A largely helical protein surface that mixes glutamines with small hydrophobic side chains poses a double problem: a binder must cover the nonpolar patches while leaving the neighboring amides able to form hydrogen bonds. Here that surface belongs to a stress responsive alpha-beta barrel domain-containing protein from Bacillota, and the binder is a nanobody. All structures and binding effects described here are predicted by computation, and none is measured in the laboratory.

Target sequence: MIRHIVMWNHKDDFNHEEKVINAQKVKNELESLPQMIDGIISLNVIINPLSTSNREIILNSLFESEDHLQQYQVHPEHVRVSQFVGSVVKDRVCIDFEVDE

Starting nanobody sequence: EVQLVESGGGLVQAGGSLRLSCAASGFTVGSYYMGWYRQAPGKQRVVVASINIRGTTAYPDSVKGRFTISRDNAKNTVYLQMNSLKPEDTAVYYCAKGGKYWPDFGHWGQGTQVTVSS

Folding the sequences together gives this model.
Amino acid sequence: MIRHIVMWNHKDDFNHEEKVINAQKVKNELESLPQMIDGIISLNVIINPLSTSNREIILNSLFESEDHLQQYQVHPEHVRVSQFVGSVVKDRVCIDFEVDE
Amino acid sequence: EVQLVESGGGLVQAGGSLRLSCAASGFTVGSYYMGWYRQAPGKQRVVVASINIRGTTAYPDSVKGRFTISRDNAKNTVYLQMNSLKPEDTAVYYCAKGGKYWPDFGHWGQGTQVTVSS
């Protein structure tokens, strides 16, 4: 199985109220993808991390295989969601690793 | 400067084929997510093909089996082969550049018109 963890910050162009709205949409859109895309074991988005965090939005996902992760990345529904996410976030970090569970 | 110039659109009868080209400059097409979008009159722009840096491709069900995205890294060009065209494929087609590691499509060409007559 593959763990896919992505983190972002909000873009600077948004006020607090806009950031709340944007984060909720990021969460809703990303968490809708397991119903549309094969090979997602779990997918959760955290939009209110603890204050010790240096990132503001977190995707924590688990995939059946590396091939499923590759297909997810190019899937039309993920592409649609990524276009929105990319319009409201910056400072993307990502780590992918194998888990034997 | 990132530039994307689409060509190859035109008028075609239903059941026909067209090949669109996207000449890119300011970056290497093989190093980024690339895609084709279309926008029908009065509708939002939607993705119809995508390709990642490893060559993995994907299509929505509406065009799967009929459309093929490809690239020629030596020419720095991305293609969309469109077969078995239908009147509902009538739209402006846009080439798009995403990121290196994810498909955050943020750079667009001017578009090329495809018109499919019945």

Residues are numbered sequentially along each chain, not by an antibody scheme. Each mutation is made in the working design, the best nanobody so far, which is initially the starting sequence.

The first design carries A58Y in CDR2, where the alanine rests against target V74. The mutation is predicted to weaken binding greatly. No reliable bound arrangement emerges, so the tyrosine's contacts are unknown, although its ring may be too large for the space beside V74.

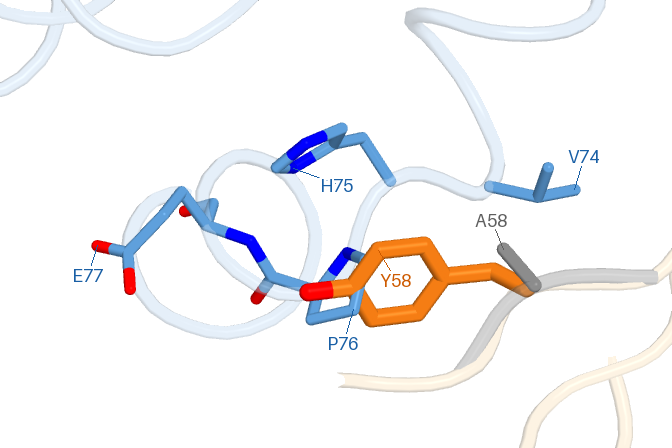
A58Y laid onto the earlier design's pose, with the old side chain in gray, the new one in orange and target V74, H75, P76 and E77 in blue. Here and below, any dashes link polar atoms that lie close in one sampled model; the text counts only contacts that most of the models share.

W102D replaces a CDR3 tryptophan that contacts target W8, S82, V85, G86 and R92. A large loss of binding is expected. The aspartate cannot be placed with confidence, but a small, charged group is plausibly a poor substitute for an indole spanning this partly nonpolar patch.

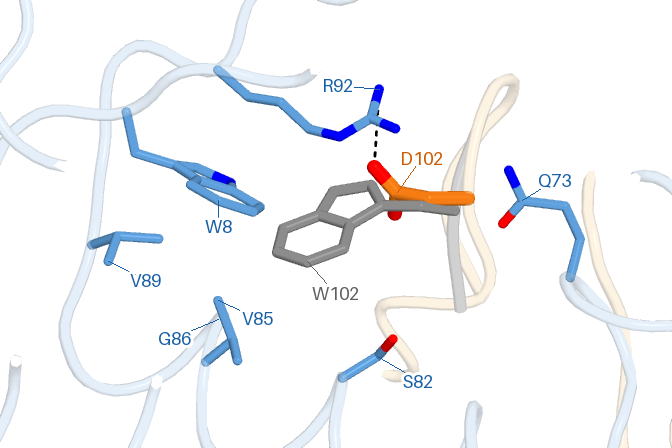
W102D with target W8, S82, V85, G86 and R92.

In CDR2, R54F exchanges an arginine that only grazes target Q70. This is expected to hurt badly. The variant's pose is uncertain, and the arginine's marginal contact does not explain so large an effect.

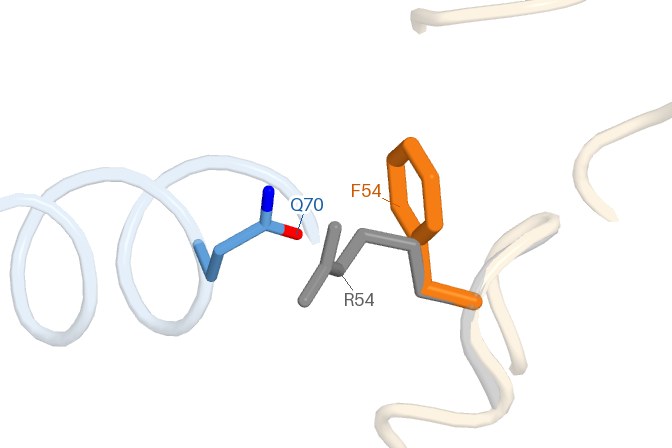
R54F laid onto the earlier design's pose, beside target Q70.

A58G removes the methyl group that lies against target V74. It is predicted to strengthen binding greatly, and the variant becomes the working design. Glycine scarcely reaches V74, while binder T56 gains contact with target Q70. Taken with the tyrosine result, this suggests that less bulk at position 58 lets CDR2 settle more favorably against the helix.

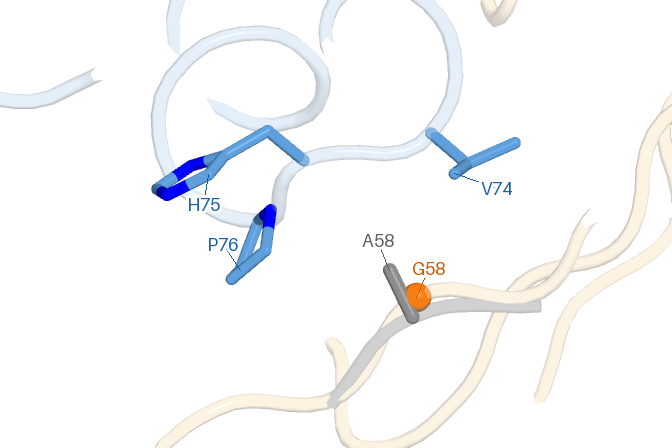
A58G with target V74, H75 and P76.

The next design introduces N52L at a CDR2 asparagine that hydrogen-bonds to target Q70 and touches V74. Predicted binding is much weaker. Leucine contacts target Q70, Q73 and V74, but its side chain cannot hydrogen-bond. Elsewhere, binder Y33 gains contact with V74 and a hydrogen bond to the Q73 backbone, and binder T56 bonds to Q70. These gains apparently cannot replace an amide well placed among the target's glutamines.

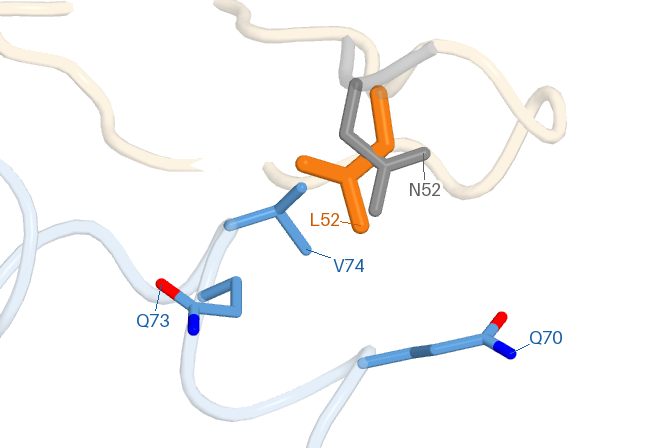
N52L with target Q70, Q73 and V74.

F105L alters the CDR3 phenylalanine lying against target V79 and is expected to hurt considerably. Leucine holds no stable contact with the target. The hydrogen bonds from binder Y37 to target Q83 and from binder S50 to the target V74 backbone disappear, as does the contact of binder Y33 with target Q73. Instead, Y37 touches V79, S50 touches V74, and the backbone of binder Y101 bonds to Q73. Such widespread rearrangement suggests that the aromatic ring helps seat the whole interface.

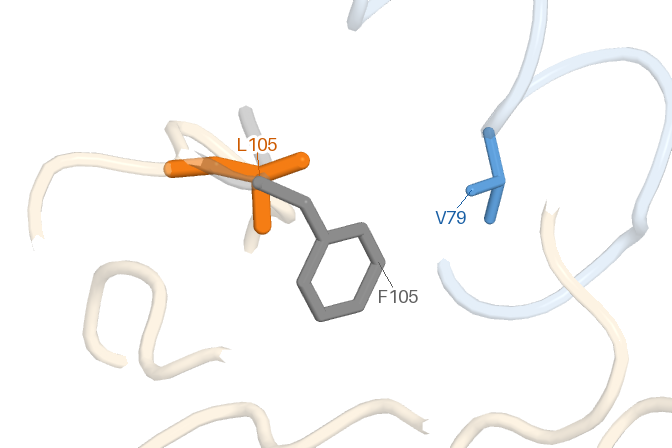
F105L with target V79.

Nearby, P103G removes a proline ring that meets target H78, V79 and S82. The mutation is predicted to weaken binding sharply. Glycine only brushes target V79, S82 and Q83. The cost probably reflects both the lost nonpolar surface and a more flexible CDR3 backbone.

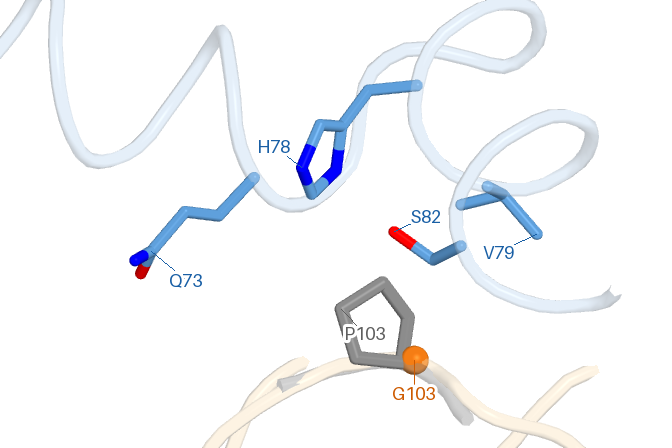
P103G with target Q73, H78, V79 and S82.

Y33F deletes the hydroxyl from a CDR1 tyrosine that leans on target Q73. This is expected to help, and the mutation joins A58G in the working design. Phenylalanine keeps the same partner, so the contacts do not explain the gain. One possibility is that the hydroxyl gives up water on binding without finding a steady hydrogen bond in return.

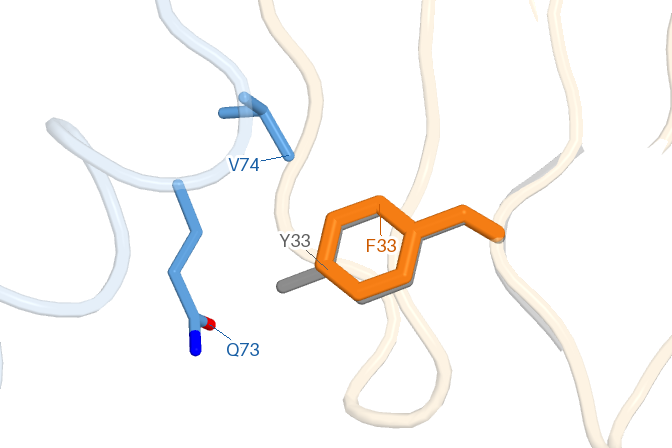
Y33F with target Q73 and V74.

T56V swaps a hydroxyl for a methyl group at a CDR2 position touching target Q70 and Q71. Predicted binding is essentially unchanged, and threonine stays. The similarly shaped valine retains both contacts, although binder N52 loses a hydrogen bond to target Q73. The threonine hydroxyl therefore seems dispensable.

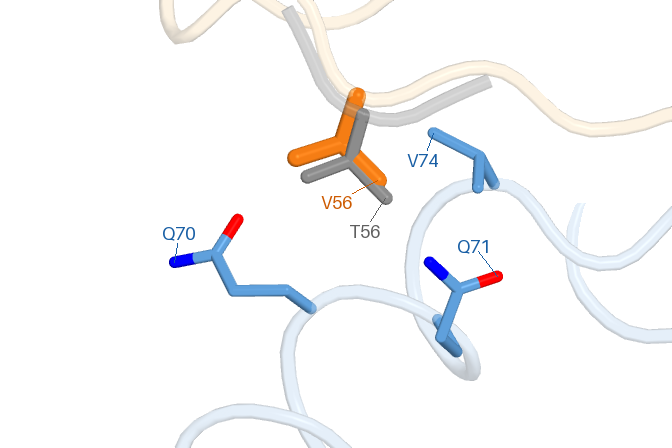
T56V with target Q70, Q71 and V74.

W102D now recurs in the background of A58G and Y33F, where the tryptophan still spans target W8, S82, V85, G86 and R92. It is predicted to weaken binding. Aspartate keeps only R92, with which it forms a salt bridge, and the hydrogen bond between binder N52 and target Q73 is lost. Charge pairing appears to be worth less here than broad coverage by the indole.

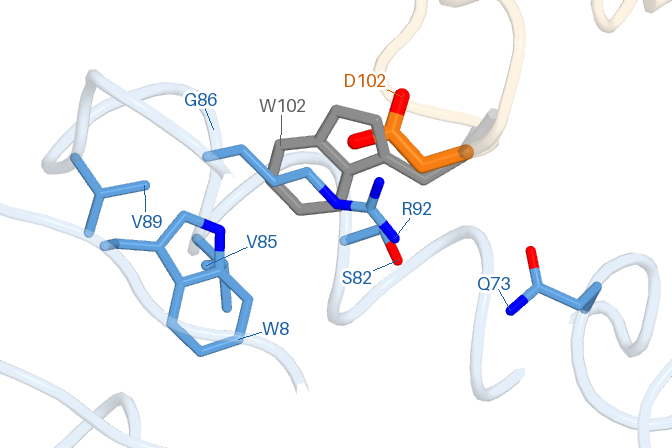
W102D with target W8, Q73, S82, V85, G86, V89 and R92.

P103L puts a larger aliphatic side chain in place of the proline contacting target H78, V79 and S82. The expected result is much weaker binding. Leucine retains only V79, and binder Y37 loses its hydrogen bond to target Q83, while binder F33 picks up target V74. Since glycine and leucine both fare poorly, proline's compact shape and backbone constraint probably matter more than hydrophobicity alone.

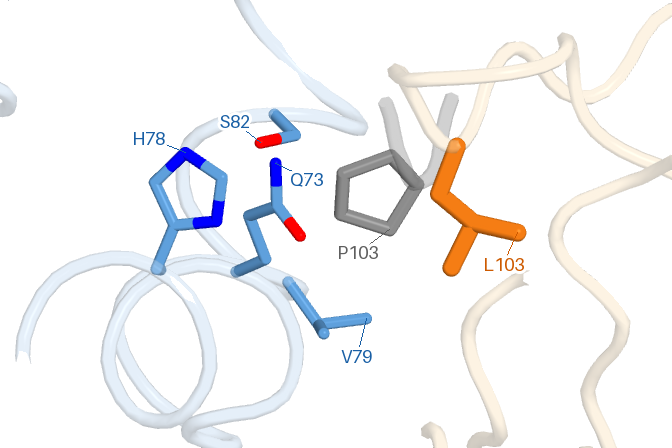
P103L with target Q73, H78, V79 and S82.

D104Y changes a CDR3 aspartate that makes only glancing contact with target S82 and G86. It is predicted to strengthen binding and is carried into the working design. Tyrosine lies against target Q83 and G86. The backbones of binder P103 and F105 gain hydrogen bonds to Q83, and F105 also presses against that residue, although binder W102 gives up target S82. The ring likely adds buried surface while helping the loop present its backbone to the glutamine.

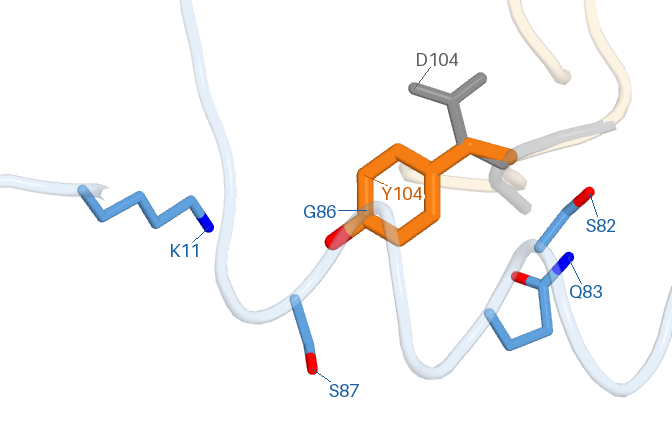
D104Y with target K11, S82, Q83, G86 and S87.

With T56N, an amide replaces the threonine side chain beside target Q70 and Q71. No appreciable change in binding is predicted, and the mutation is not kept. Asparagine touches Q70 and trades Q71 for target V74, apparently an even exchange.

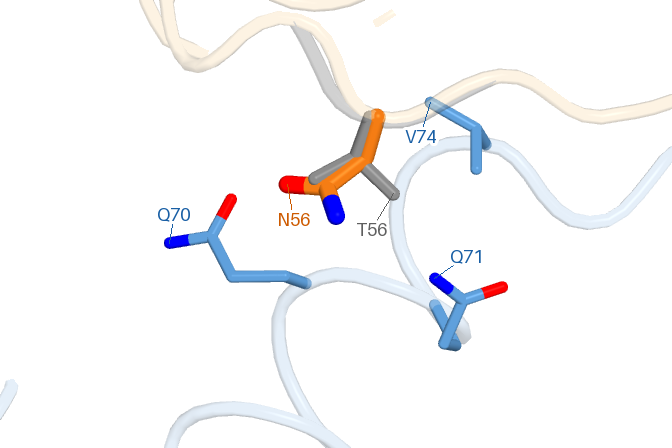
T56N with target Q70, Q71 and V74.

T56S trims a methyl group from the same threonine, again starting from contacts with target Q70 and Q71. It is expected neither to help nor to hurt, so the working design stands. Serine contacts target V74 instead, which suggests that the particular partners of position 56 matter little.

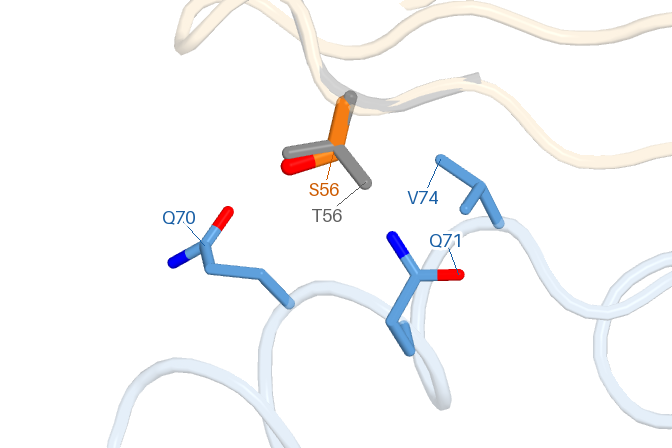
T56S with target Q70, Q71 and V74.

R54L replaces an arginine that, in the current working design, forms a salt bridge with target E66 and rests on Q70. The mutation is expected to hurt. Leucine preserves the Q70 contact but cannot pair with the glutamate. Loss of the positive charge is the likely cause, and may also have contributed to the earlier phenylalanine result.

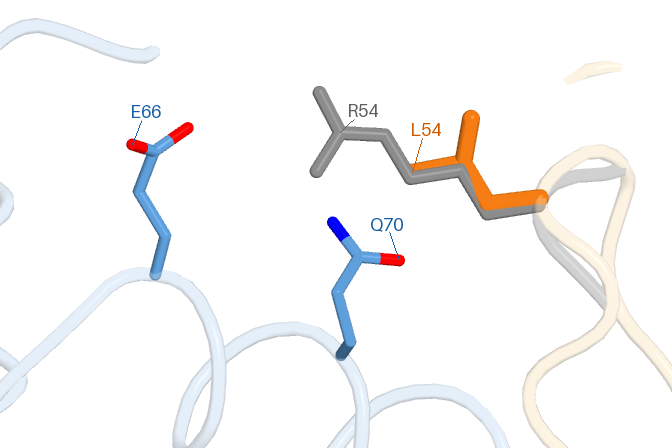
R54L with target E66 and Q70.

T57S shortens a CDR2 threonine that lightly skims target Q71 and V74. Predicted binding stays about the same, and threonine is retained. Serine makes only faint contact with V74, consistent with a peripheral position that contributes little.

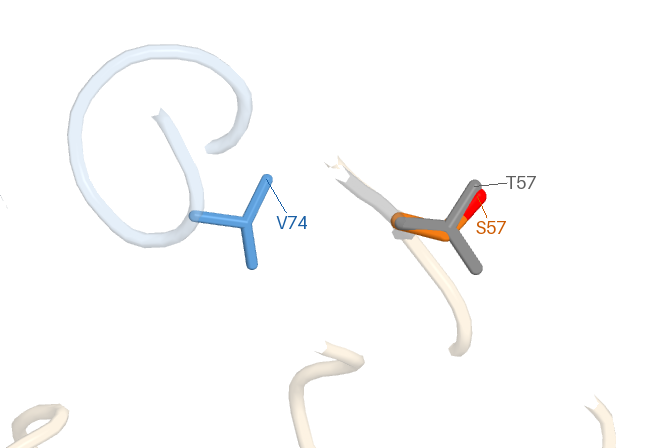
T57S with target V74.

The best design overall combines Y33F, A58G and D104Y. It is predicted to bind far more strongly than the starting nanobody, and its interface is modelled with confidence.

Final nanobody sequence: EVQLVESGGGLVQAGGSLRLSCAASGFTVGSYFMGWYRQAPGKQRVVVASINIRGTTGYPDSVKGRFTISRDNAKNTVYLQMNSLKPEDTAVYYCAKGGKYWPYFGHWGQGTQVTVSS

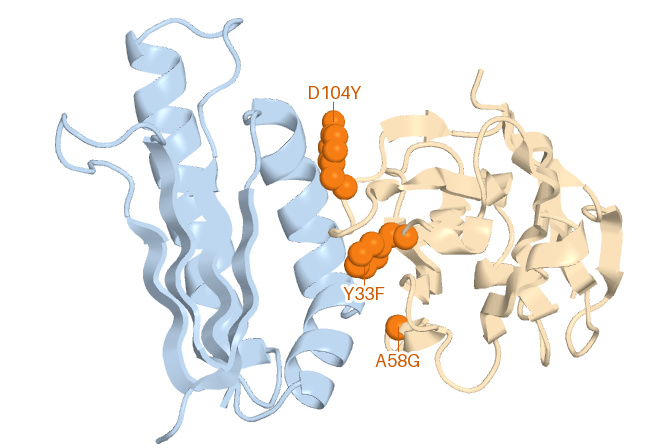
The final complex, with the target in pale blue, the binder in pale orange and the side chains that differ from the start as orange spheres.

Against this target, the predictions favor a CDR3 rich in rings. Binder W102 covers target W8, V85, G86 and R92, and binder P103 fits against target H78, V79 and S82. Aromatic side chains at binder positions 104 and 105 extend the coverage over target V79, Q83 and G86, while the loop backbone hydrogen-bonds to Q83. Phenylalanine is preferred to tyrosine at binder position 33, against target Q73. The nanobody's V47 and P60 meet target P76, and its S50 bonds to the target V74 backbone, although no design tests these positions.

In CDR2, the predictions favor polar complementarity and clearance: an amide at position 52 for target Q70 and Q73, arginine at 54 for target E66, and glycine at 58 beside target V74. Positions 56 and 57 tolerate the small substitutions examined. The changes to avoid are bulk at 58, hydrophobic replacements at 52 or 54, and loss of the rings at 102, 103 or 105, even when the substitute offers a new salt bridge.